Shaping a minibinder against a moth odorant binding protein

The target is putative odorant binding protein 4 from Pyraloidea, or possibly one domain of it.

Target sequence: MRYLVQAQTGDEVKQKYLKIIMECLKENPVAPAEIEQMKSGKIPESEQPKCLLACAYRKSGMMDSAGKLSIDGVKQVSQRYFANNPEKLKKSEEFIEACKSVNDEAVSDGDKGCERAALIFKCTVEKAPGFDLI

Starting binder, 94 residues: DDIEKLFPEVTPLVAAFFLINFFFGKFDPEEDKILDEIIDHLKEVQKYLEEAKKLKKEGDEEEYEKVYKKMIDRMEIIYDIMMKALEEDDDDDQ

Co-folded model of the target and the binder:
């Protein structure tokens, strides 16, 4: 009887992303100091935090199988989570435009996506002082 | 009794809590303080883990069990903090 209205609760959205992140952490474990660095907006030097981000971006639809930022995927995620907030939707589109050039940068890990995920994270920290995406 | 496997399980929950706040755009100063506290507890867990590894190699079973219990108690504190923070964030019934 917990099945009353499916499309509306932020709890279901948060639980989905929590599950995705926990699955990715099993394959890409990170140390406490690396969590602290990421909280401060920095990417640690080791591979595992970068691959954690790539895993999370892929499972959420924001990174494609070639390891590139999925512009359509990010738009779909934004539309799902900001459906009733046109201001945040507009800001998310501006953010996407500001960061889509990460797909043009050279990486050395091919389709793995870990290096590009770090570029996406770095761009997010630099370009999204718009805290309204929270 | 793989203590290293136990430590990775707590770290993922902390990272998940951080990433949920990042993805959902919640810049609540109270949650930032909670995350900093959780990270400090995790650093203590890491210290206990290294001490437990040393005691296990030395064969000091009694001290190993004491350090193991301290580590587990700290992990339960971290888990409780995270679950309470997630429940409060989800409680929209007014």
């Amino acid at each position: 009887m917990r099945y009353l209205v499916q499309a509306q609760t932020g709890d279901e959205v948060k639980q989905k992303y929590l599950k995705i992140i926990m699955e990715c952490l099993k394959e890409n474990p990170v140390a406490p100091a690396e969590i602290e660095q990421m909280k401060s907006g920095k990417i640690p030097e080791s591979e595992q935090p970068k691959c954690l981000l790539a895993c999370a971006y892929r499972k959420s639809g924001m990174m494609d199988s070639a390891g590139k930022l999925s512009i359509d995927g990010v738009k779909q995620v934004s539309q799902r989570y900001f459906a009733n907030n046109p201001e945040k939707l507009k800001k998310s589109e501006e953010f996407i435009e500001a960061c889509k050039s990460v797909n043009d940068e050279a990486v050395s890990d091919g389709d793995k996506g870990c290096e590009r995920a770090a570029l996406i994270f770095k761009c997010t920290v630099e370009k999204a002082p718009g805290f309204d995406l929270i | 009794d793989d203590i290293e496997k136990l430590f990775p399980e707590v770290t993922p929950l902390v990272a998940a809590f951080f990433l949920i706040n990042f993805f959902f755009g919640k810049f609540d100063p109270e949650e930032d303080k909670i995350l900093d506290e959780i990270i400090d507890h995790l650093k203590e867990v890491q210290k206990y883990l290294e001490e437990a590894k040393k005691l296990k190699k030395e064969g000091d079973e009694e001290e190993y069990e004491k350090v193991y219990k301290k580590m587990i108690d700290r992990m339960e504190i971290i888990y409780d903090i995270m679950m309470k923070a997630l429940e409060e964030d989800d409680d929209d019934d007014q």

In the starting design, the binder's first helix lies across a largely hydrophobic stretch of the target that includes L18, I21, M22, L25, I35, M38, L52 and F121. The second helix runs past target P32, E36 and K39, and the binder's acidic tail sits near target D11 and K14.

Nothing here is measured: every structure is computed, and every effect on binding is a prediction from the modelled interface. Each step mutates the current lead, meaning the best design so far, and is compared with it. Mutations are always in the binder.

1. What do L19N and F22Q together do to affinity for the target? Result: They are predicted to lower it. In the lead, these first-helix residues make hydrophobic contacts, L19 with target I21 and L52, and F22 with target F121 and T124. The variant has no reliable docked position. Polar amides are plausibly a poor match for such greasy partners, though the pair gives no way to divide the blame.

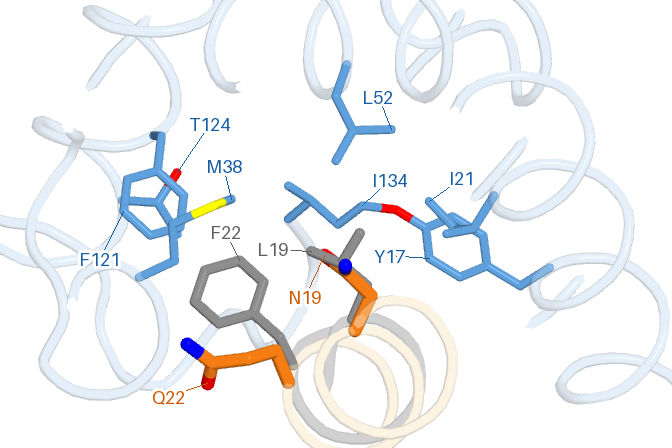
L19N and F22Q near target I21, L52, F121 and T124, with old side chains in gray, new ones in orange and target residues in blue. Only one of the repeated predictions is pictured each time, with dashes for its possible hydrogen bonds; the text follows the consensus of the predictions, so the two can differ.

2. Does binding get worse or better with D36E? Result: Worse, the model suggests. Binder D36, on the second helix, forms a salt bridge with target K39. Glutamate keeps the charge and adds one carbon, yet the complex can no longer be placed with confidence. The pairing may depend on reach as well as charge.

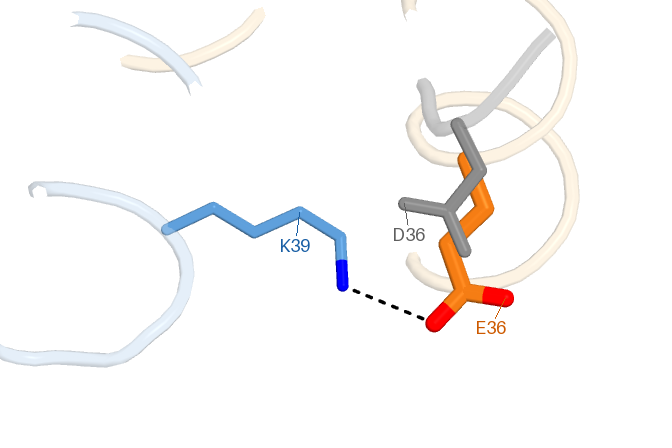
D36E beside target K39.

3. Tighter or looser binding after L19A and D90R? Result: Looser, by prediction. Alanine removes most of the side chain that meets target I21 and L52. Binder D90, on the third helix, sits close to the like-charged target D11, so arginine looks attractive on paper. No dependable complex emerges, however. Lost hydrophobic contact could be masking a useful charge swap, or both mutations could hurt.

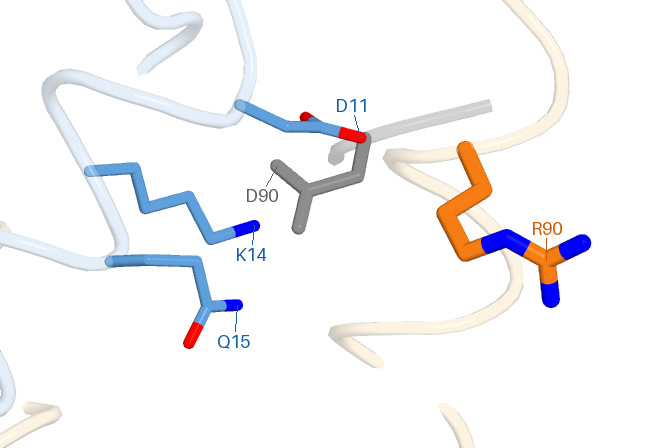
D90R with target D11, K14 and Q15.

4. Is L42W worth synthesizing if the goal is tighter binding? Result: No, it is expected to bind worse. Binder L42, on the second helix, rests against the ring of target P32. With tryptophan there, the binding geometry becomes uncertain. The large, rigid indole may not fit where leucine does.

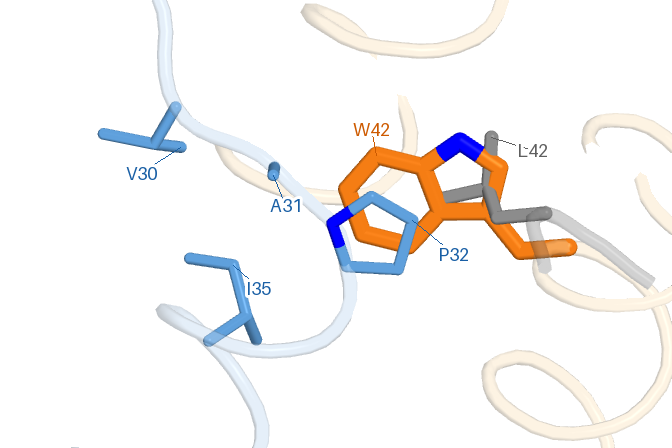
L42W with target V30, A31, P32 and I35.

5. Any binding benefit from L42T? Result: None, it is a predicted liability. The starting design is still the lead, and this variant finds no convincing arrangement on the target. Threonine is shorter, partly polar and less comfortable in a helix, so it probably cannot reproduce leucine's contact with target P32.

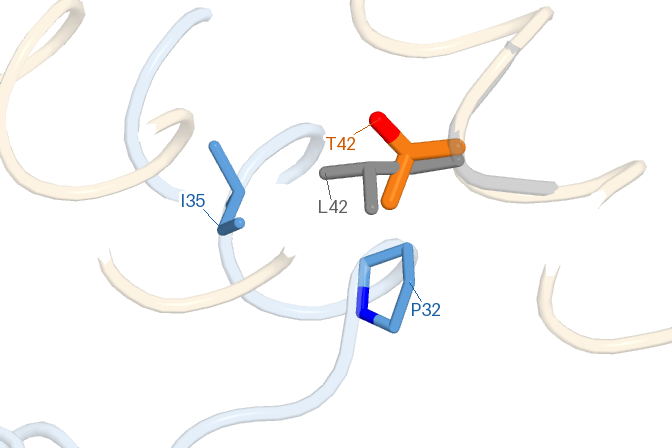
L42T with target P32 and I35.

6. What does L42Q do to affinity? Result: It lowers the predicted affinity. Glutamine has enough length to reach target P32 but ends in a polar amide, and again the model cannot settle on a complex. With bulkier, smaller and more polar replacements all losing, the position seems to prefer leucine's combination of shape and hydrophobicity.

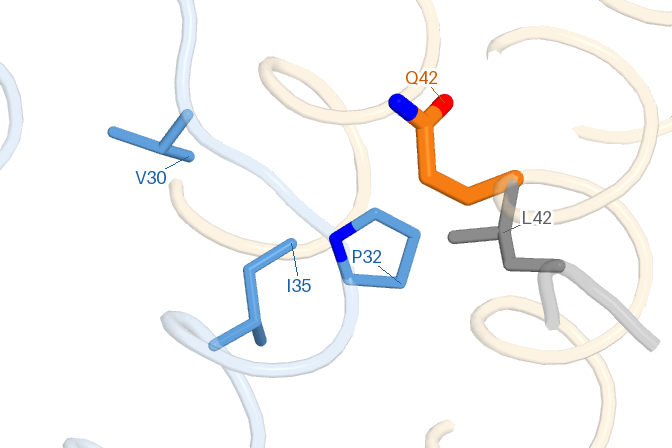
L42Q with target V30, P32 and I35.

7. Is binding worse or better with E76D? Result: Better, according to the model, and this variant becomes the current lead. Position 76, on the third helix, has no consistent contact with the target before or after. The gains appear elsewhere: binder F18 meets target F121, the backbone of binder D32 hydrogen bonds to target K39, and binder D36 nestles against that same lysine. The effect looks indirect, and the contacts do not reveal how it arises.

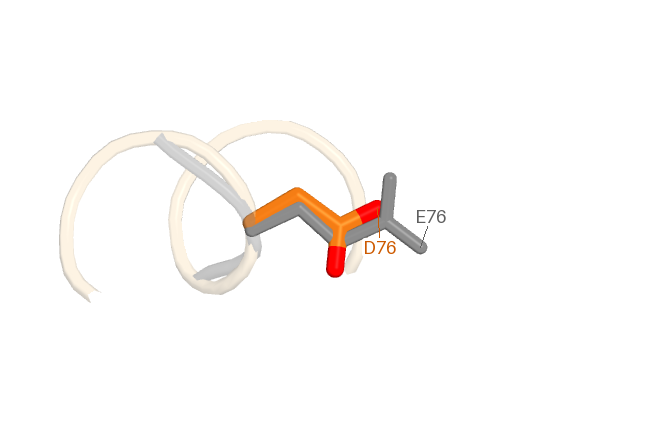
E76D, with the old binder laid onto the new pose and no target residue close enough to draw.

8. Tighter or looser after D36K and E88F? Result: Much looser, in the prediction. D36K replaces the salt-bridge partner of target K39 with another positive charge. E88F puts an aromatic ring at a third-helix position that had no stable target contact. The variant cannot be docked reliably. Repulsion between the lysines is the natural suspect, but neither mutation is tested alone.

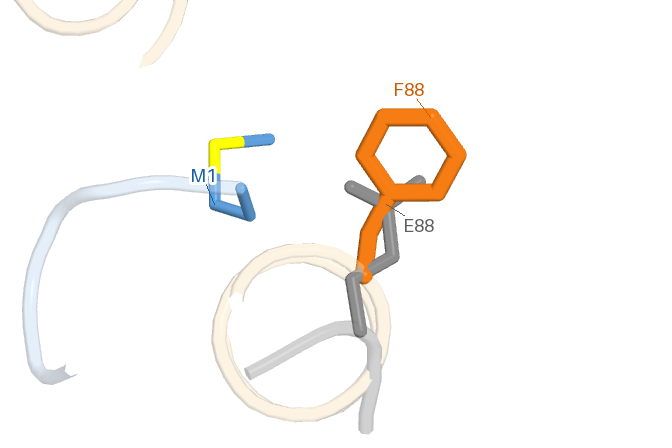
E88F near target M1, with the variant laid onto the earlier design's pose.

9. Is L35V worth making for tighter binding? Result: No, the model expects weaker binding. Binder L35, on the second helix, lies against target K39, whose long carbon chain offers a hydrophobic surface. With valine, the placement of the binder is in doubt. The shorter, beta-branched side chain may fall short of the lysine or unsettle the helix.

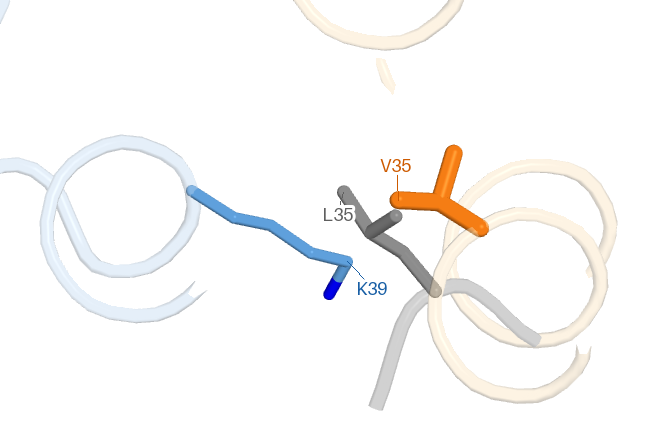
L35V beside target K39.

10. Any binding benefit from V14S? Result: None, it is predicted to be a major liability. Binder V14, on the first helix, touches target I35. Serine trades that small hydrophobic surface for a hydroxyl, and no trustworthy complex remains. Even a modest nonpolar contact seems to matter on this face of the helix.

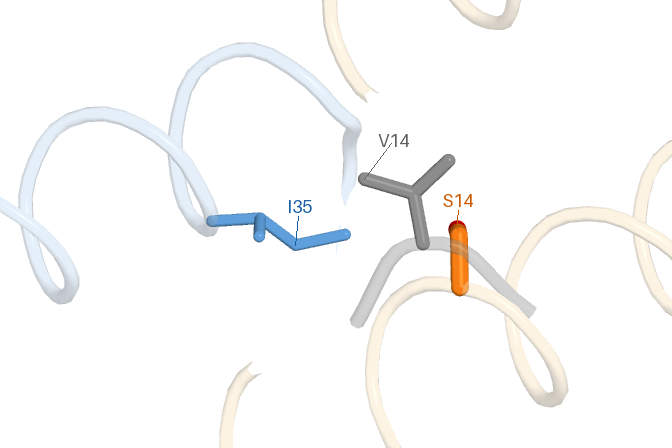
V14S beside target I35.

11. What does P29L do to affinity? Result: It lowers it sharply, by the model's estimate. Binder P29 sits in the loop between the first two helices and has no persistent target contact, yet the leucine variant lacks a well-defined binding mode. Contacts do not explain this. Proline restricts the backbone and may help the loop position the helices.

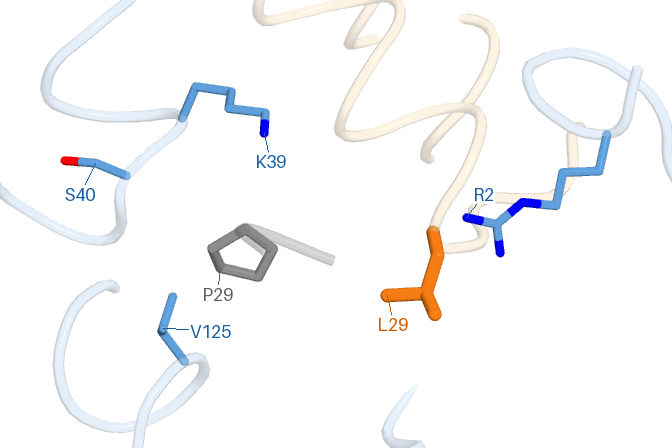
P29L near target R2, K39, S40 and V125, with the variant laid onto the earlier design's pose.

12. Does binding get worse or better with L13Q? Result: Far better, as modelled, and L13Q joins E76D in the current lead. Binder L13, on the first helix, touched target M22 at the start but holds no regular contact in the E76D design. Glutamine lies against target Y3, L4 and M22 and hydrogen bonds to the backbone of target L4, which leucine's side chain cannot do. Elsewhere, binder A16 regains target M22, while binder Y79 touches target R2 and binder D80 forms a salt bridge with it. Some contacts with target K39 and P32 are lost. The amide appears to help anchor the target's N-terminal segment, which probably outweighs those losses.

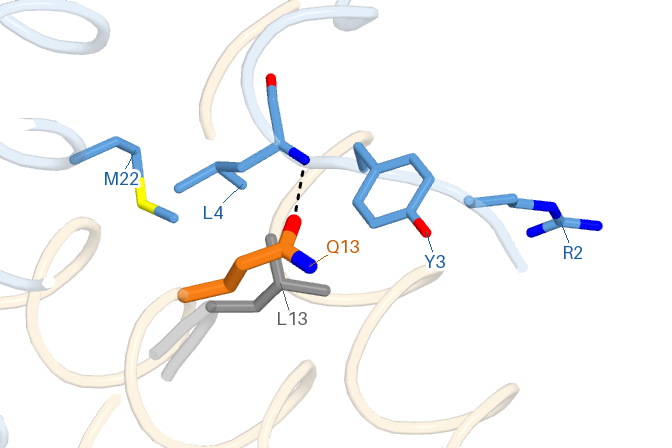
L13Q with target R2, Y3, L4 and M22.

13. Tighter or looser after D80Y? Result: Neither, really, as far as the prediction goes, so the lead stays. Binder D80, on the third helix, loses its new salt bridge with target R2, and tyrosine makes no lasting contact in its place. That bridge apparently contributes little, as is common for charge pairs exposed to water.

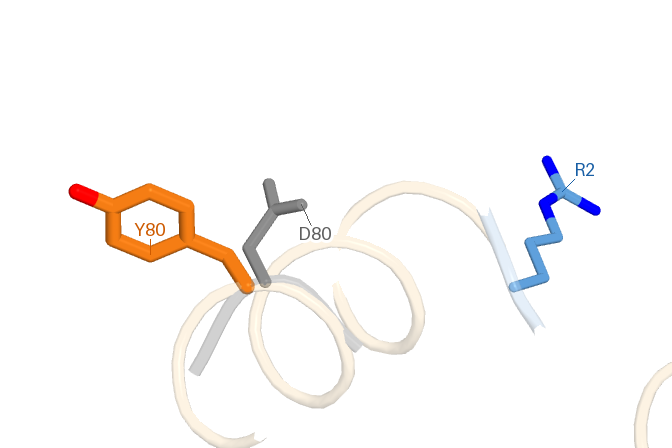
D80Y beside target R2.

14. Is E9Q worth synthesizing for tighter binding? Result: No, its computed binding is worse. Binder E9, early in the first helix, touches and hydrogen bonds to target Y3, whereas glutamine contacts target M1 instead. The backbone hydrogen bond from binder G25 to target D132 also disappears, and binder D93 comes near the like-charged target D11. Any of these shifts could contribute.

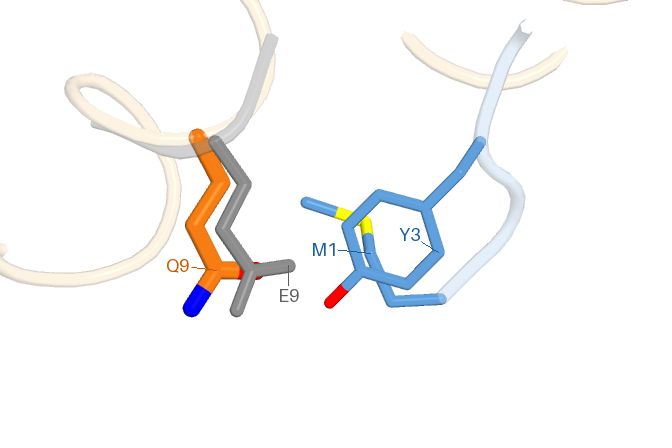
E9Q with target M1 and Y3.

15. Any binding benefit from L19I? Result: None, and the predicted cost is large. Isoleucine keeps the contact with target I21 but loses target L52. Hydrogen bonds from binder G25 to target D132 and from binder D90 to the backbone of target G10 go too. Isoleucine is as large and greasy as leucine but branches closer to the backbone, so shape is the likely issue. That would also fit the earlier losses involving asparagine and alanine here.

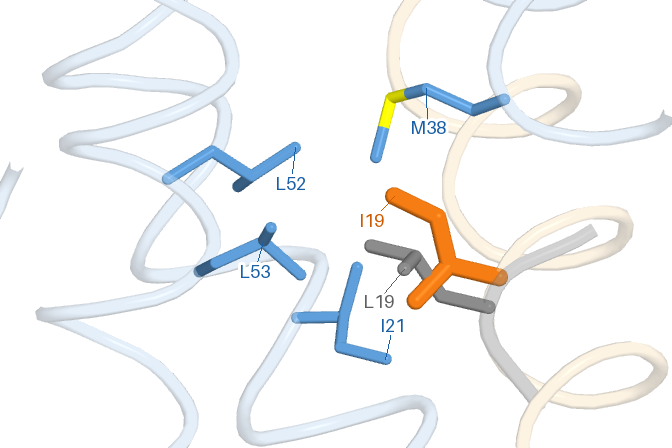
L19I with target I21, M38, L52 and L53.

16. What do P12A and D32N together do to affinity? Result: They raise it, in the model, and both are kept. Binder A12 touches target L25 just as proline did, and alanine may suit the first helix better. In the loop, binder D32 only grazes target K39, and N32 has no steady partner. Binder E9 picks up target M1, while the hydrogen bond from binder G25 to target D132 is lost, so that bond is evidently dispensable. The contacts offer no clear explanation, and neither mutation can be credited alone.

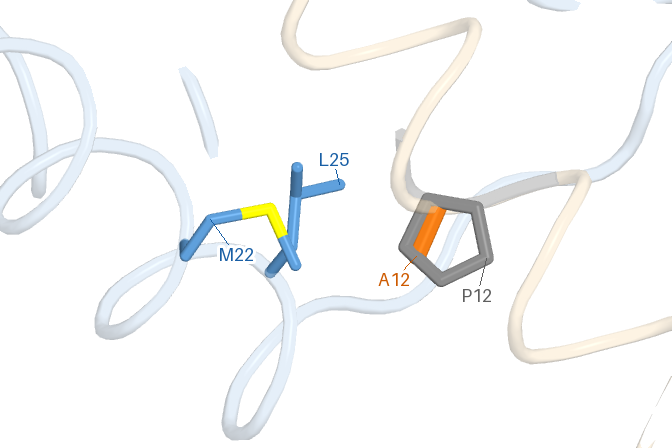
P12A with target M22 and L25.

The best design overall carries P12A, L13Q, D32N and E76D. Its interface is modelled with confidence, and its predicted binding is far better than that of the starting design.

Final sequence: DDIEKLFPEVTAQVAAFFLINFFFGKFDPEENKILDEIIDHLKEVQKYLEEAKKLKKEGDEEEYEKVYKKMIDRMDIIYDIMMKALEEDDDDDQ

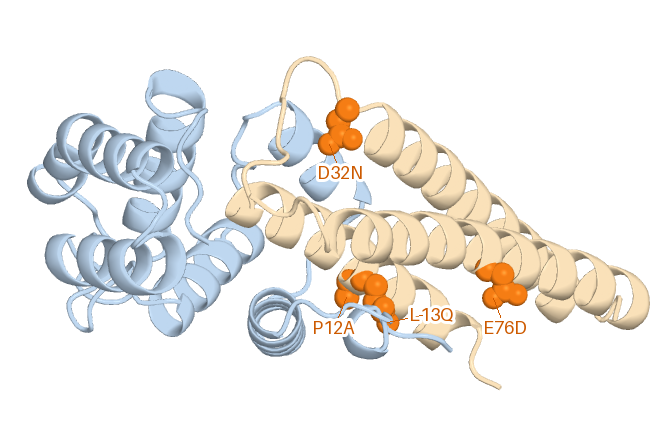
The whole final complex, with the target in pale blue, the binder in pale orange and side chains that differ from the start as orange spheres.

So what does this target want? The predictions favor a well-fitted hydrophobic face on the binder's first helix: valine at 14 against target I35, and leucine at 19 reaching both target I21 and L52. Binder F18, F22 and F23 add aromatic contacts in the final model, although none is tested alone. On the second helix, the predictions favor leucines at 35 and 42, against target K39 and P32, and a short acidic side chain at 36 to pair with target K39.

The standout polar position is binder 13, where glutamine hydrogen bonds to the backbone of target R2 and L4 in the final model. The third helix lines the same N-terminal segment, with binder D76 and D80 both pairing with target R2, though D80 can give way to tyrosine at little predicted cost. Keeping binder E9 and P29 is favored, as is the A12 and N32 combination.

The predictions argue against shrinking the hydrophobic contacts or making them polar, adding bulk at binder 42, and probably placing a positive charge opposite target K39. They also warn against assuming that a conservative swap is safe, since D36E, L35V and L19I all weaken the modelled binding.